# Shaping a minibinder against tRNA-intron lyase

The target is tRNA-intron lyase from Pentapetalae, possibly a single domain of the protein.

Target sequence: MAPRWKGKDAKSKKEAEAEALKEPMSKIISQLQSSLVQSNTCGFLSDNCVHLAVQAEQLDLLDKACFGRPVRIVDKDMYWFQLTVEEAFYLSYSLKCLKINDGADTGPLNDEELWCCFKSKKETFPYFYKAYSHLRMKNWVVRSRSQYGVDFIVYRHHPAWVHSEYGVLVLSHDNDGELNGRLRV

Starting minibinder: MKIIKKSEPEARELYRRALDSPDRYSYTSDNGVLVIAFYDKDYAYLVFVHPDGRMEALAAPLN

Predicted starting complex, target first:
Amino acid sequence: MAPRWKGKDAKSKKEAEAEALKEPMSKIISQLQSSLVQSNTCGFLSDNCVHLAVQAEQLDLLDKACFGRPVRIVDKDMYWFQLTVEEAFYLSYSLKCLKINDGADTGPLNDEELWCCFKSKKETFPYFYKAYSHLRMKNWVVRSRSQYGVDFIVYRHHPAWVHSEYGVLVLSHDNDGELNGRLRV
Amino acid sequence: MKIIKKSEPEARELYRRALDSPDRYSYTSDNGVLVIAFYDKDYAYLVFVHPDGRMEALAAPLN
């Protein structure tokens, strides 16, 4: 039998299939939603990112669902954690499991206030969020990787188990009003 | 967990304290923001030093 693959994808594909059968991404995200809602978790906008303090269980779920990154482990019970504005808005708006403050005394921002706030912090936010949310709703794992010459890299599951499938370039409407984003990794 | 956002004067004082903390952890973000994590017995802190010199800080109570 001649090999169908000359590269790295054959082994990674087997691993991806095994992991997907054990714990689908949709189940992991549902568990994350429940945990964040139960703890009434709140994030704060700083450094054009959203920061939150999470417990060890939530850290594990965020990592498994591939949202954000840890900043620092403080002790067994508390971790500083960072989300991009796209990740934070998705968790707040689409998954309804995260409240976000900007430092004002009035409490968490509503959806419209949050949108306007993120847009003011990141001019490209509307275009990036549109791409991010569409990919997430199609069950892609989405990672920000501007250092690789693309805006996002997408995976079928956790990057530790699978190779990336595509690189994504987000084109603004200012580029003649057409959307042309799509690249391979 | 209740996070407290500090005023800019408070963030500048926390920056000064962070420089004296032997357990501090720091890195520079992609935006050029210096991020410093440190703690005392009551709180964990994040300090953000922006390239233009503006400072922000967050505090979270420890158990």

Every structure and every effect on binding described here is computed, not measured.

## 1. A37→Y

The mutation A37→Y is predicted to make the design bind worse. In the starting design, the binder's A37 lies on the third strand, against target R72. With tyrosine there, the model cannot place the binder reliably. A bulky ring may not fit where a methyl group sits, though no dependable structure confirms a clash. The starting sequence remains the working design.

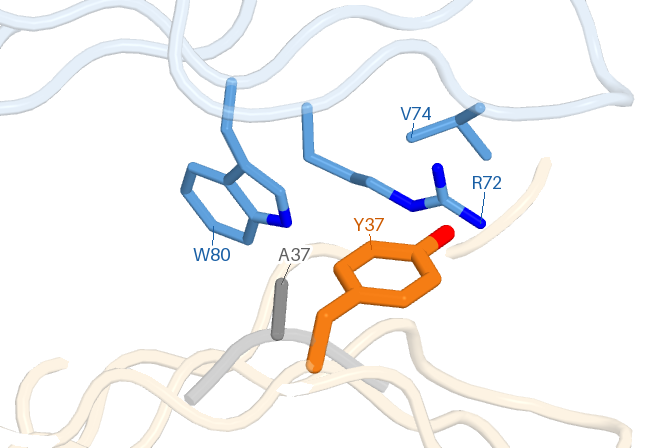
A37→Y near target R72, V74 and W80, with the old side chain in gray, the new one in orange and target residues in blue. Each close-up shows one of several predicted models, with close polar atoms joined by dashes; a bond that most other predictions lack is treated as absent in the text.

## 2. L58→K

With L58→K, predicted binding is reduced. The binder's L58, on the fifth strand, rests against two aromatic target residues, F44 and W80, and the lysine candidate has no trustworthy binding position. Leucine suits such nonpolar neighbours, whereas a charged group is probably costly to draw out of water here. The leucine stays.

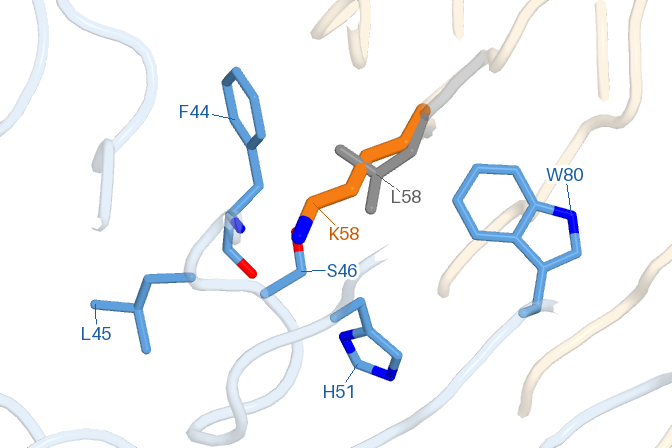
L58→K near target F44, H51 and W80, with the candidate overlaid on the earlier pose.

## 3. Y45→H

Y45→H leaves predicted binding essentially unchanged. Position 45 is on the binder's fourth strand, and either ring only grazes target W80. Elsewhere, binder Y27 gains a hydrogen bond to target H51, while binder F48 loses contact with target D47. A side chain so little involved with the target may have room to vary. The mutation is not carried forward.

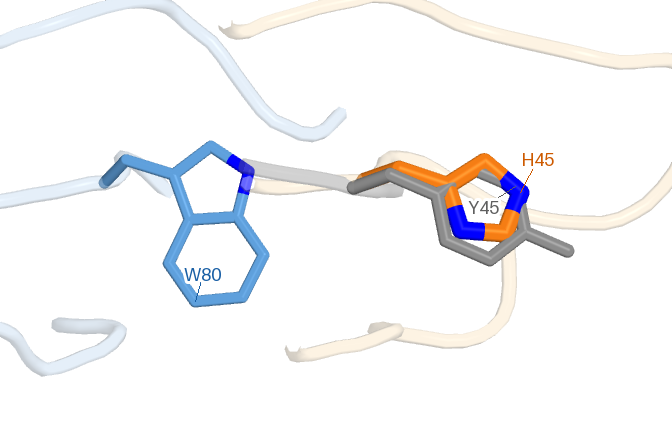
Y45→H beside target W80.

## 4. I3→L and E56→Y

The candidate combining I3→L and E56→Y is about as likely to bind as the working design, by the model. On the binder's first strand, I3 meets target F44, L52 and A53; leucine meets W80 instead. On the fifth strand, E56 hydrogen-bonds to target S46, whereas tyrosine leans on that serine and bonds to the backbone of target D47.

The binder also loses the contacts of its F48 with target D47 and its L58 with target W80. Gains and losses may cancel, but neither mutation is tested alone. Neither is kept.

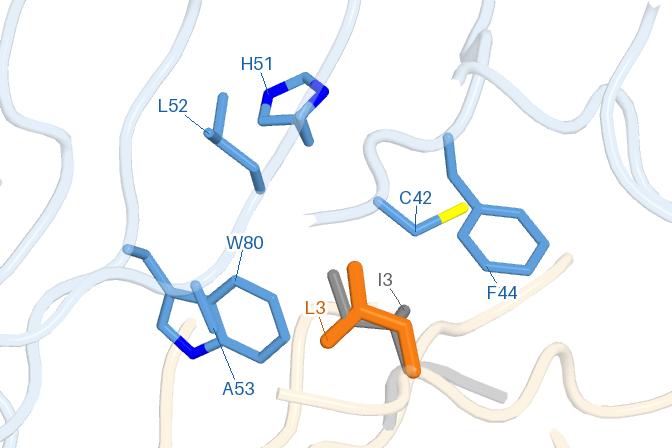
I3→L among target F44, L52, A53 and W80.

## 5. Y45→N

Y45→N is predicted to bind better. Like the tyrosine, the asparagine on the fourth strand makes only a glancing contact with target W80, so the local contacts do not explain the gain.

The differences lie elsewhere. Binder N31 forms a hydrogen bond to target D47, and binder Y39 settles against target K76 and bonds to the backbone of target M78. Binder A37 and A44 let go of target R72 and V74, respectively. The effect may come from a small shift in how the binder's sheet sits. This candidate becomes the working design.

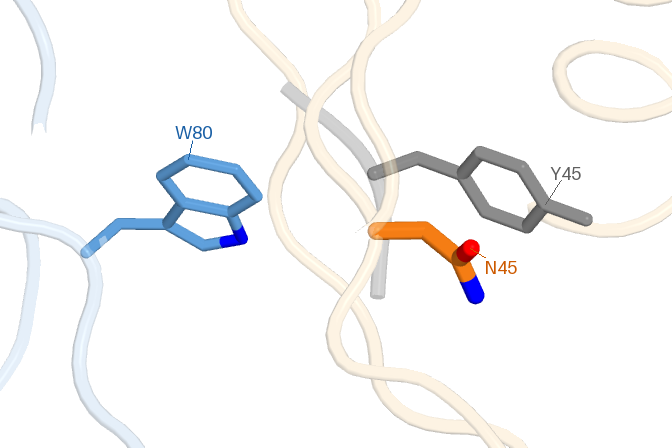
Y45→N next to target W80.

## 6. R24→W and Y39→Q

When R24→W and Y39→Q are made together, the modelled interface deteriorates. The binder's loop residue R24 only brushes target R72, and tryptophan finds no lasting partner. Binder Y39, on the third strand, lies against target V74 and K76 and hydrogen-bonds to the M78 backbone; glutamine touches only target D75.

Binder D23 also loses its backbone bond to target R72, and binder A44 parts from target M78 and W80. Removing the well-connected tyrosine is a plausible cause, but the two effects cannot be separated. Both mutations are dropped.

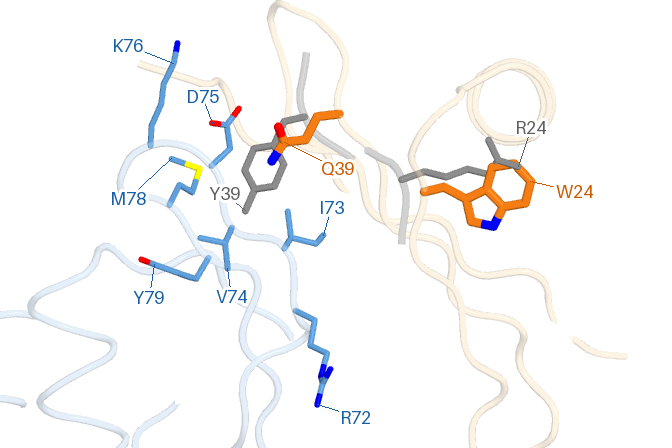
Y39→Q and R24→W, with target R72, V74, D75, K76 and M78.

## 7. F48→Q

F48→Q is expected to give a much weaker binder. The binder's F48, on the fourth strand, covers target S46 and H51. Glutamine still touches H51 and adds a hydrogen bond to S46, and binder H50 and R54 both engage target D47, the arginine through a salt bridge.

However, three other contacts go: binder I3 with target L52, binder Y25 with target V71, and the hydrogen bond from binder Y27 to target Q82. New polar interactions apparently cannot replace the fit of a nonpolar ring. The phenylalanine is retained.

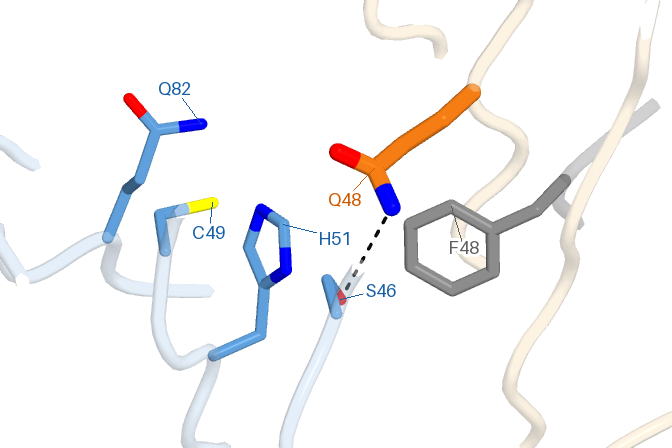
F48→Q near target S46, H51 and Q82.

## 8. A44→M and P61→N

With A44→M and P61→N, predicted binding is improved. Alanine at position 44, on the binder's fourth strand, contacts target M78 and W80. Methionine keeps both and extends to target A53 and Y79. Binder P61, on the fifth strand, skims target M78, while asparagine has no persistent contact.

Binder K5 gains a hydrogen bond to the backbone of target L45. The binder's I3 leaves target L52, and its Y27 and N31 lose their bonds to target Q82 and D47. A long, flexible side chain filling a hydrophobic patch is an attractive explanation, although methionine is not tested alone. Both mutations enter the working design, joining N45.

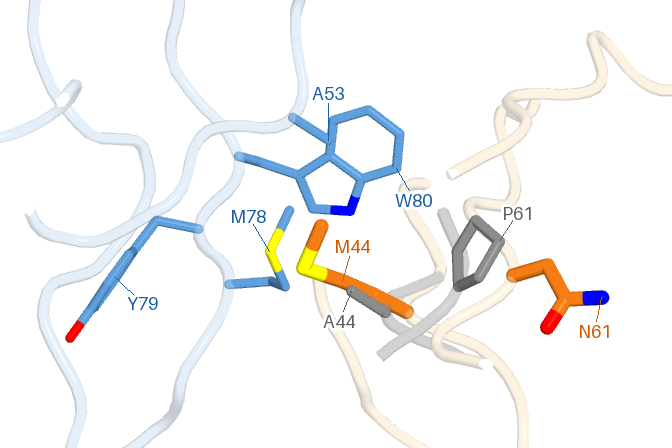
A44→M and P61→N, with target A53, M78, Y79 and W80.

## 9. D23→Y

D23→Y makes the design far less likely to bind, by the model. The binder's D23 sits in a loop and hydrogen-bonds through its backbone to target R72. Tyrosine holds no stable contact with the target, and the return of the bond between binder Y27 and target Q82 does not compensate. Since the lost bond belongs to the backbone, aspartate may matter by shaping the loop that presents it. D23 is left in place.

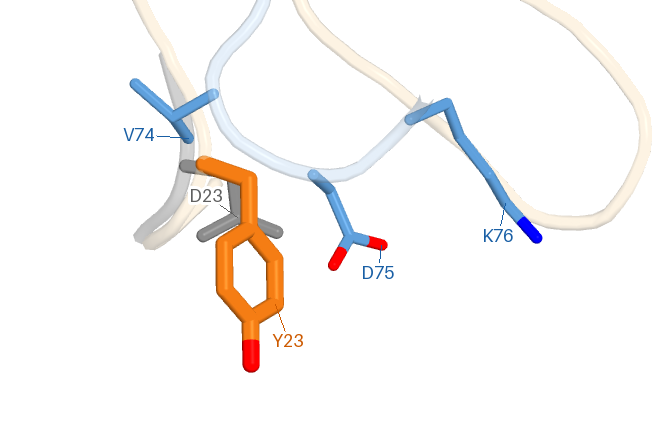
D23→Y in the vicinity of target V74, D75 and K76.

## 10. L46→E

The L46→E candidate is predicted to bind worse. The binder's L46, on the fourth strand, nestles among target H51, V71 and W80. Glutamate keeps none of these contacts, and the binder docks in a different pose. A carboxylate is probably poorly accommodated on this largely nonpolar surface. The working design is unchanged.

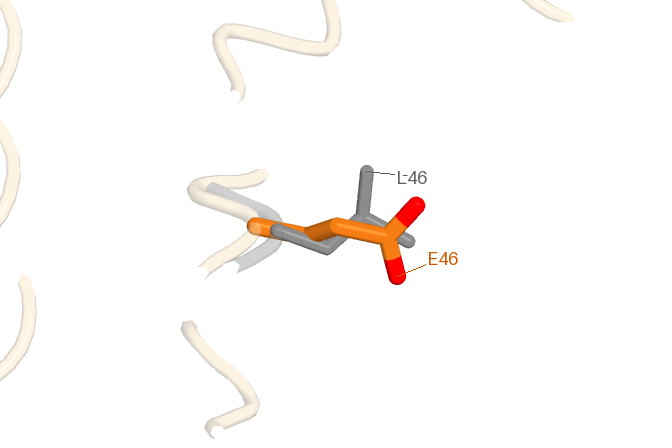
L46→E, with the old binder overlaid on the new pose and no target residue near enough to be drawn.

## 11. Y39→D

Predicted binding is sharply reduced by Y39→D. The binder's tyrosine spans target V74 and K76 and bonds to the M78 backbone; with aspartate, the model finds no convincing arrangement of the complex. A negative charge might seem a good match for target K76, but aspartate has neither the ring's surface nor its reach. This agrees with the glutamine in candidate 6, and here the position is changed alone. Y39 stays.

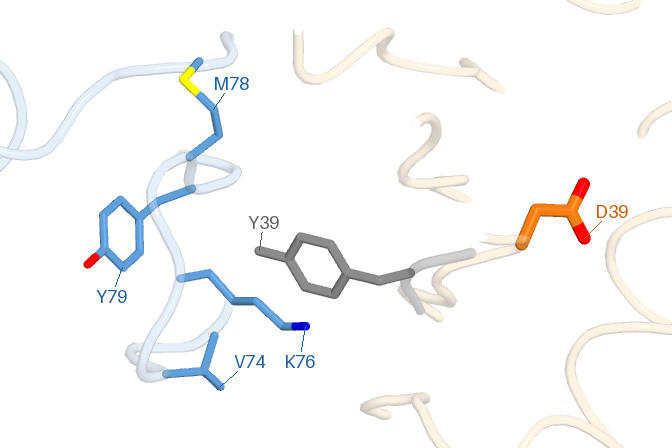
Y39→D near target V74, K76, M78 and Y79, with the candidate superimposed on the earlier pose.

## 12. K5→Y and N45→R

Pairing K5→Y with N45→R is expected to produce a far weaker binder. The binder's K5, on the first strand, lies along target F44 and G103 and hydrogen-bonds to the backbone of target L45. Binder N45 now bonds through its own backbone to target W80.

The candidate cannot be positioned with confidence, so the new contacts are unknown. Tyrosine may fit poorly where the flexible lysine lies, or arginine may disturb the fourth strand. Neither mutation is adopted.

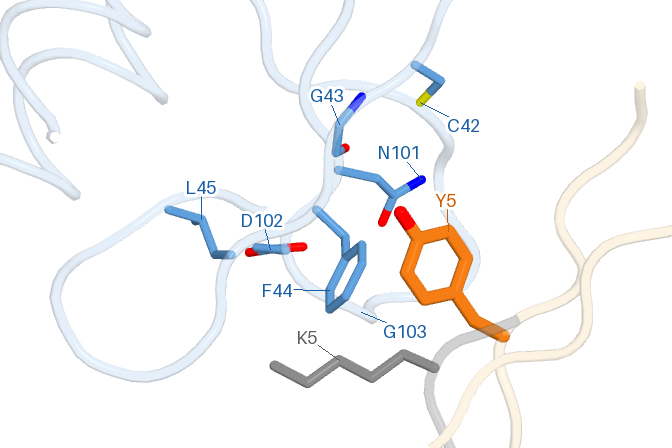
K5→Y near target F44, L45 and G103.

## 13. L58→E

L58→E causes the modelled interface to deteriorate severely. In the working design, binder L58 contacts target F44, H51 and W80, and with glutamate no reliable pose emerges. Lysine at this position also lowers predicted binding in candidate 2. As both signs of charge fare badly, the likely problem is placing any charge against these rings. Leucine is kept.

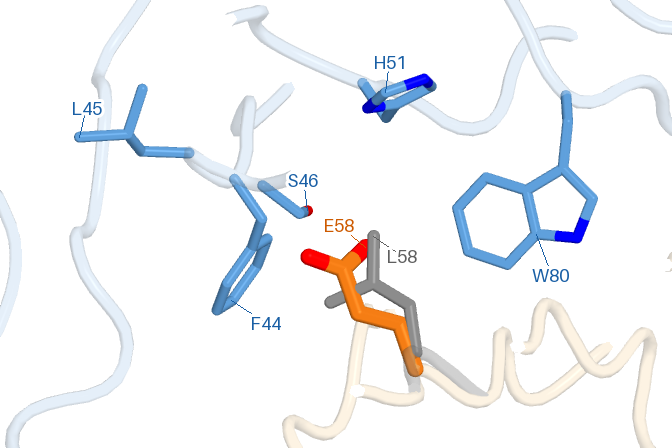
L58→E near target F44, H51 and W80, with the candidate placed on the earlier pose.

## 14. I3→V and S29→Y

Together, I3→V and S29→Y are predicted to bind far worse. The binder's I3 reaches target F44, A53 and W80, and the shorter valine misses A53. Binder S29, on the second strand, lightly touches target D47, while tyrosine makes no consistent contact.

Binder D30 now comes close to target D47, bringing two negative charges together. Binder D23 loses its bond to target R72, and binder Y25 leaves target V71 and R72. Repulsion and lost packing may both contribute, but neither mutation can be blamed individually. Both are discarded.

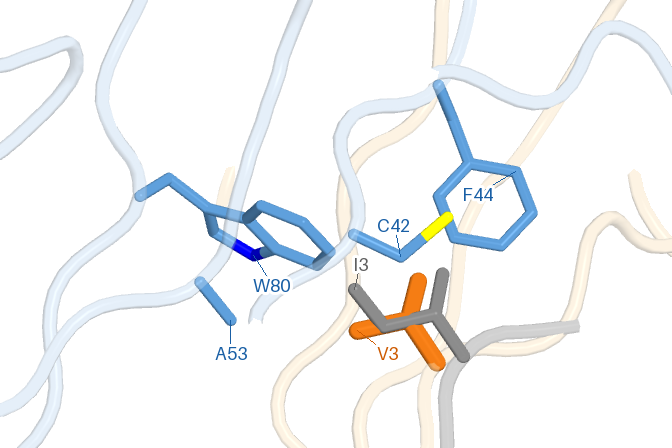
I3→V among target F44, A53 and W80.

## 15. Y25→E

By the model, Y25→E is less likely to bind. The binder's Y25, on the second strand, lies across target V71 and R72. Glutamate retains contact only with R72 and forms no salt bridge to it. Binder Y27 takes up target V71, and binder A37 meets target R72 and makes a backbone hydrogen bond to it, but this does not offset the change. A broad ring seems more useful here than an opposite charge. The tyrosine remains.

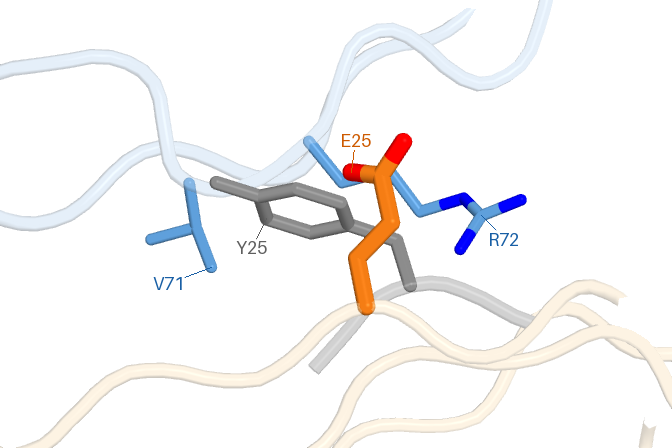
Y25→E beside target V71 and R72.

## 16. N45→Y

The modelled interface improves with N45→Y. Both residues make the same backbone hydrogen bond to target W80. Binder I3 regains target L52, and binder Y27 and N31 recover their bonds to target Q82 and D47, while binder K5 loses its bond to the target L45 backbone.

This reverses the mutation of candidate 5, yet both steps are predicted gains. The difference is that the binder now carries M44 and N61, so the preference at position 45 appears to depend on its surroundings. The direct contacts do not show why. This candidate becomes the working design.

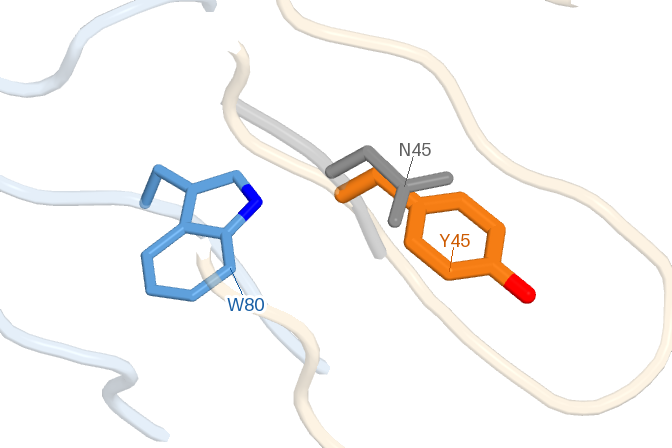
N45→Y alongside target W80.

## 17. A59→R

A59→R greatly reduces predicted binding. The binder's A59, on the fifth strand, has only a marginal contact with target W80, yet arginine leaves the model without a credible pose. That small contact does not account for the loss. A long, charged side chain might upset the binder's own fold or the strand that presents L58 and A60. The alanine is preserved.

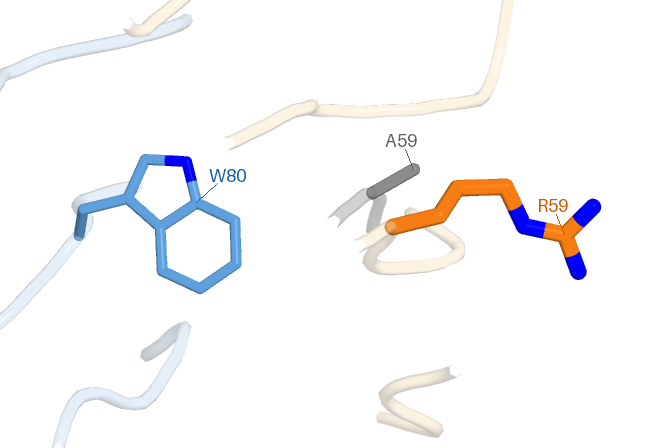
A59→R near target W80.

## 18. F48→Y

F48→Y is expected to be a much weaker binder, despite adding only a hydroxyl group. The binder's F48 contacts target S46, D47 and H51. Tyrosine keeps S46 and H51 and hydrogen-bonds to the latter, but loses D47. Binder Y27 also bonds to target H51, and binder N31 rests against target D47.

Farther away, binder I3 separates from target L52 and W80, and binder Y39 from target K76. As with glutamine in candidate 7, a polar group here gains a local hydrogen bond and seems to unsettle packing elsewhere. The mutation is not kept.

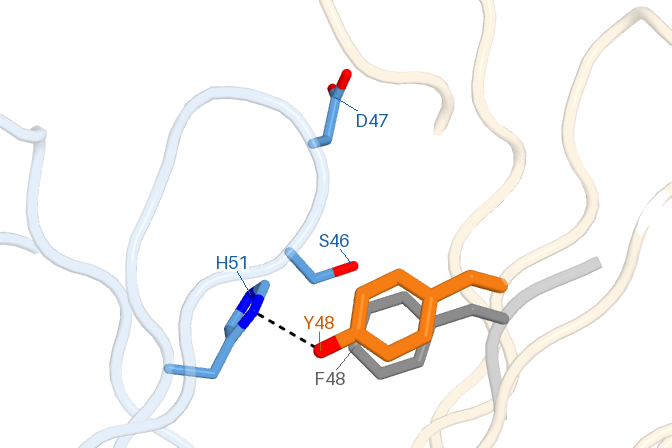
F48→Y with target S46, D47 and H51.

## The final design

The best design overall is candidate 16. It is predicted to bind far better than the start, and its interface is modelled with confidence. Because position 45 returns to tyrosine, its only net mutations are A44→M and P61→N.

Final sequence: MKIIKKSEPEARELYRRALDSPDRYSYTSDNGVLVIAFYDKDYMYLVFVHPDGRMEALAANLN

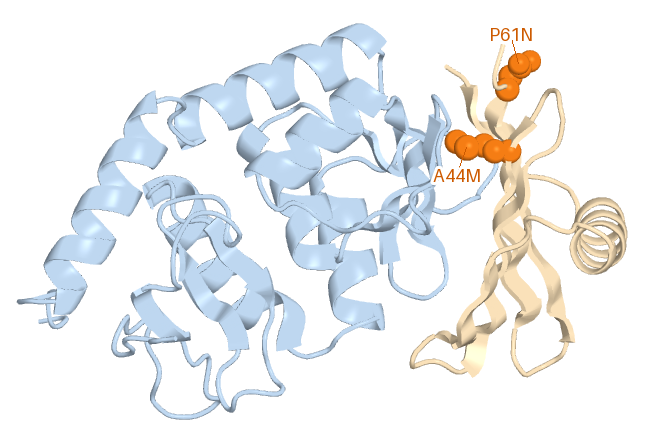
The whole final complex, with the target in pale blue, the binder in pale orange and the side chains that differ from the start as orange spheres.

## What this target wants from a binder

The predictions favor hydrophobic cover for the target surface around F44, H51, A53, M78 and W80. Binder I3, M44, L46 and L58 supply much of it, supported by M1, A60 and L62. Positions 46 and 58 do best with leucine among the residues tried, and charges there should be avoided. Methionine at 44 reaches more of this surface than alanine, although its predicted benefit is seen only together with N61.

Around that core, the model favors three binder rings: Y25 over target V71 and R72, Y39 over target V74 and K76, and F48 over target S46, D47 and H51. Acidic replacements for the tyrosines lower predicted binding even beside a positive target residue. At position 48, both polar replacements do so despite their new hydrogen bonds.

Polar contacts complete the modelled interface: the backbones of binder D23 and Y45 bond to target R72 and W80, binder Y27 to target Q82, binder S29 and N31 to target D47, and binder E56 to target S46. The predictions favor keeping aspartate at 23 and avoiding bulky replacements for the alanines at 37 and 59. Position 45 accepts several side chains, and the one the model prefers depends on the rest of the binder.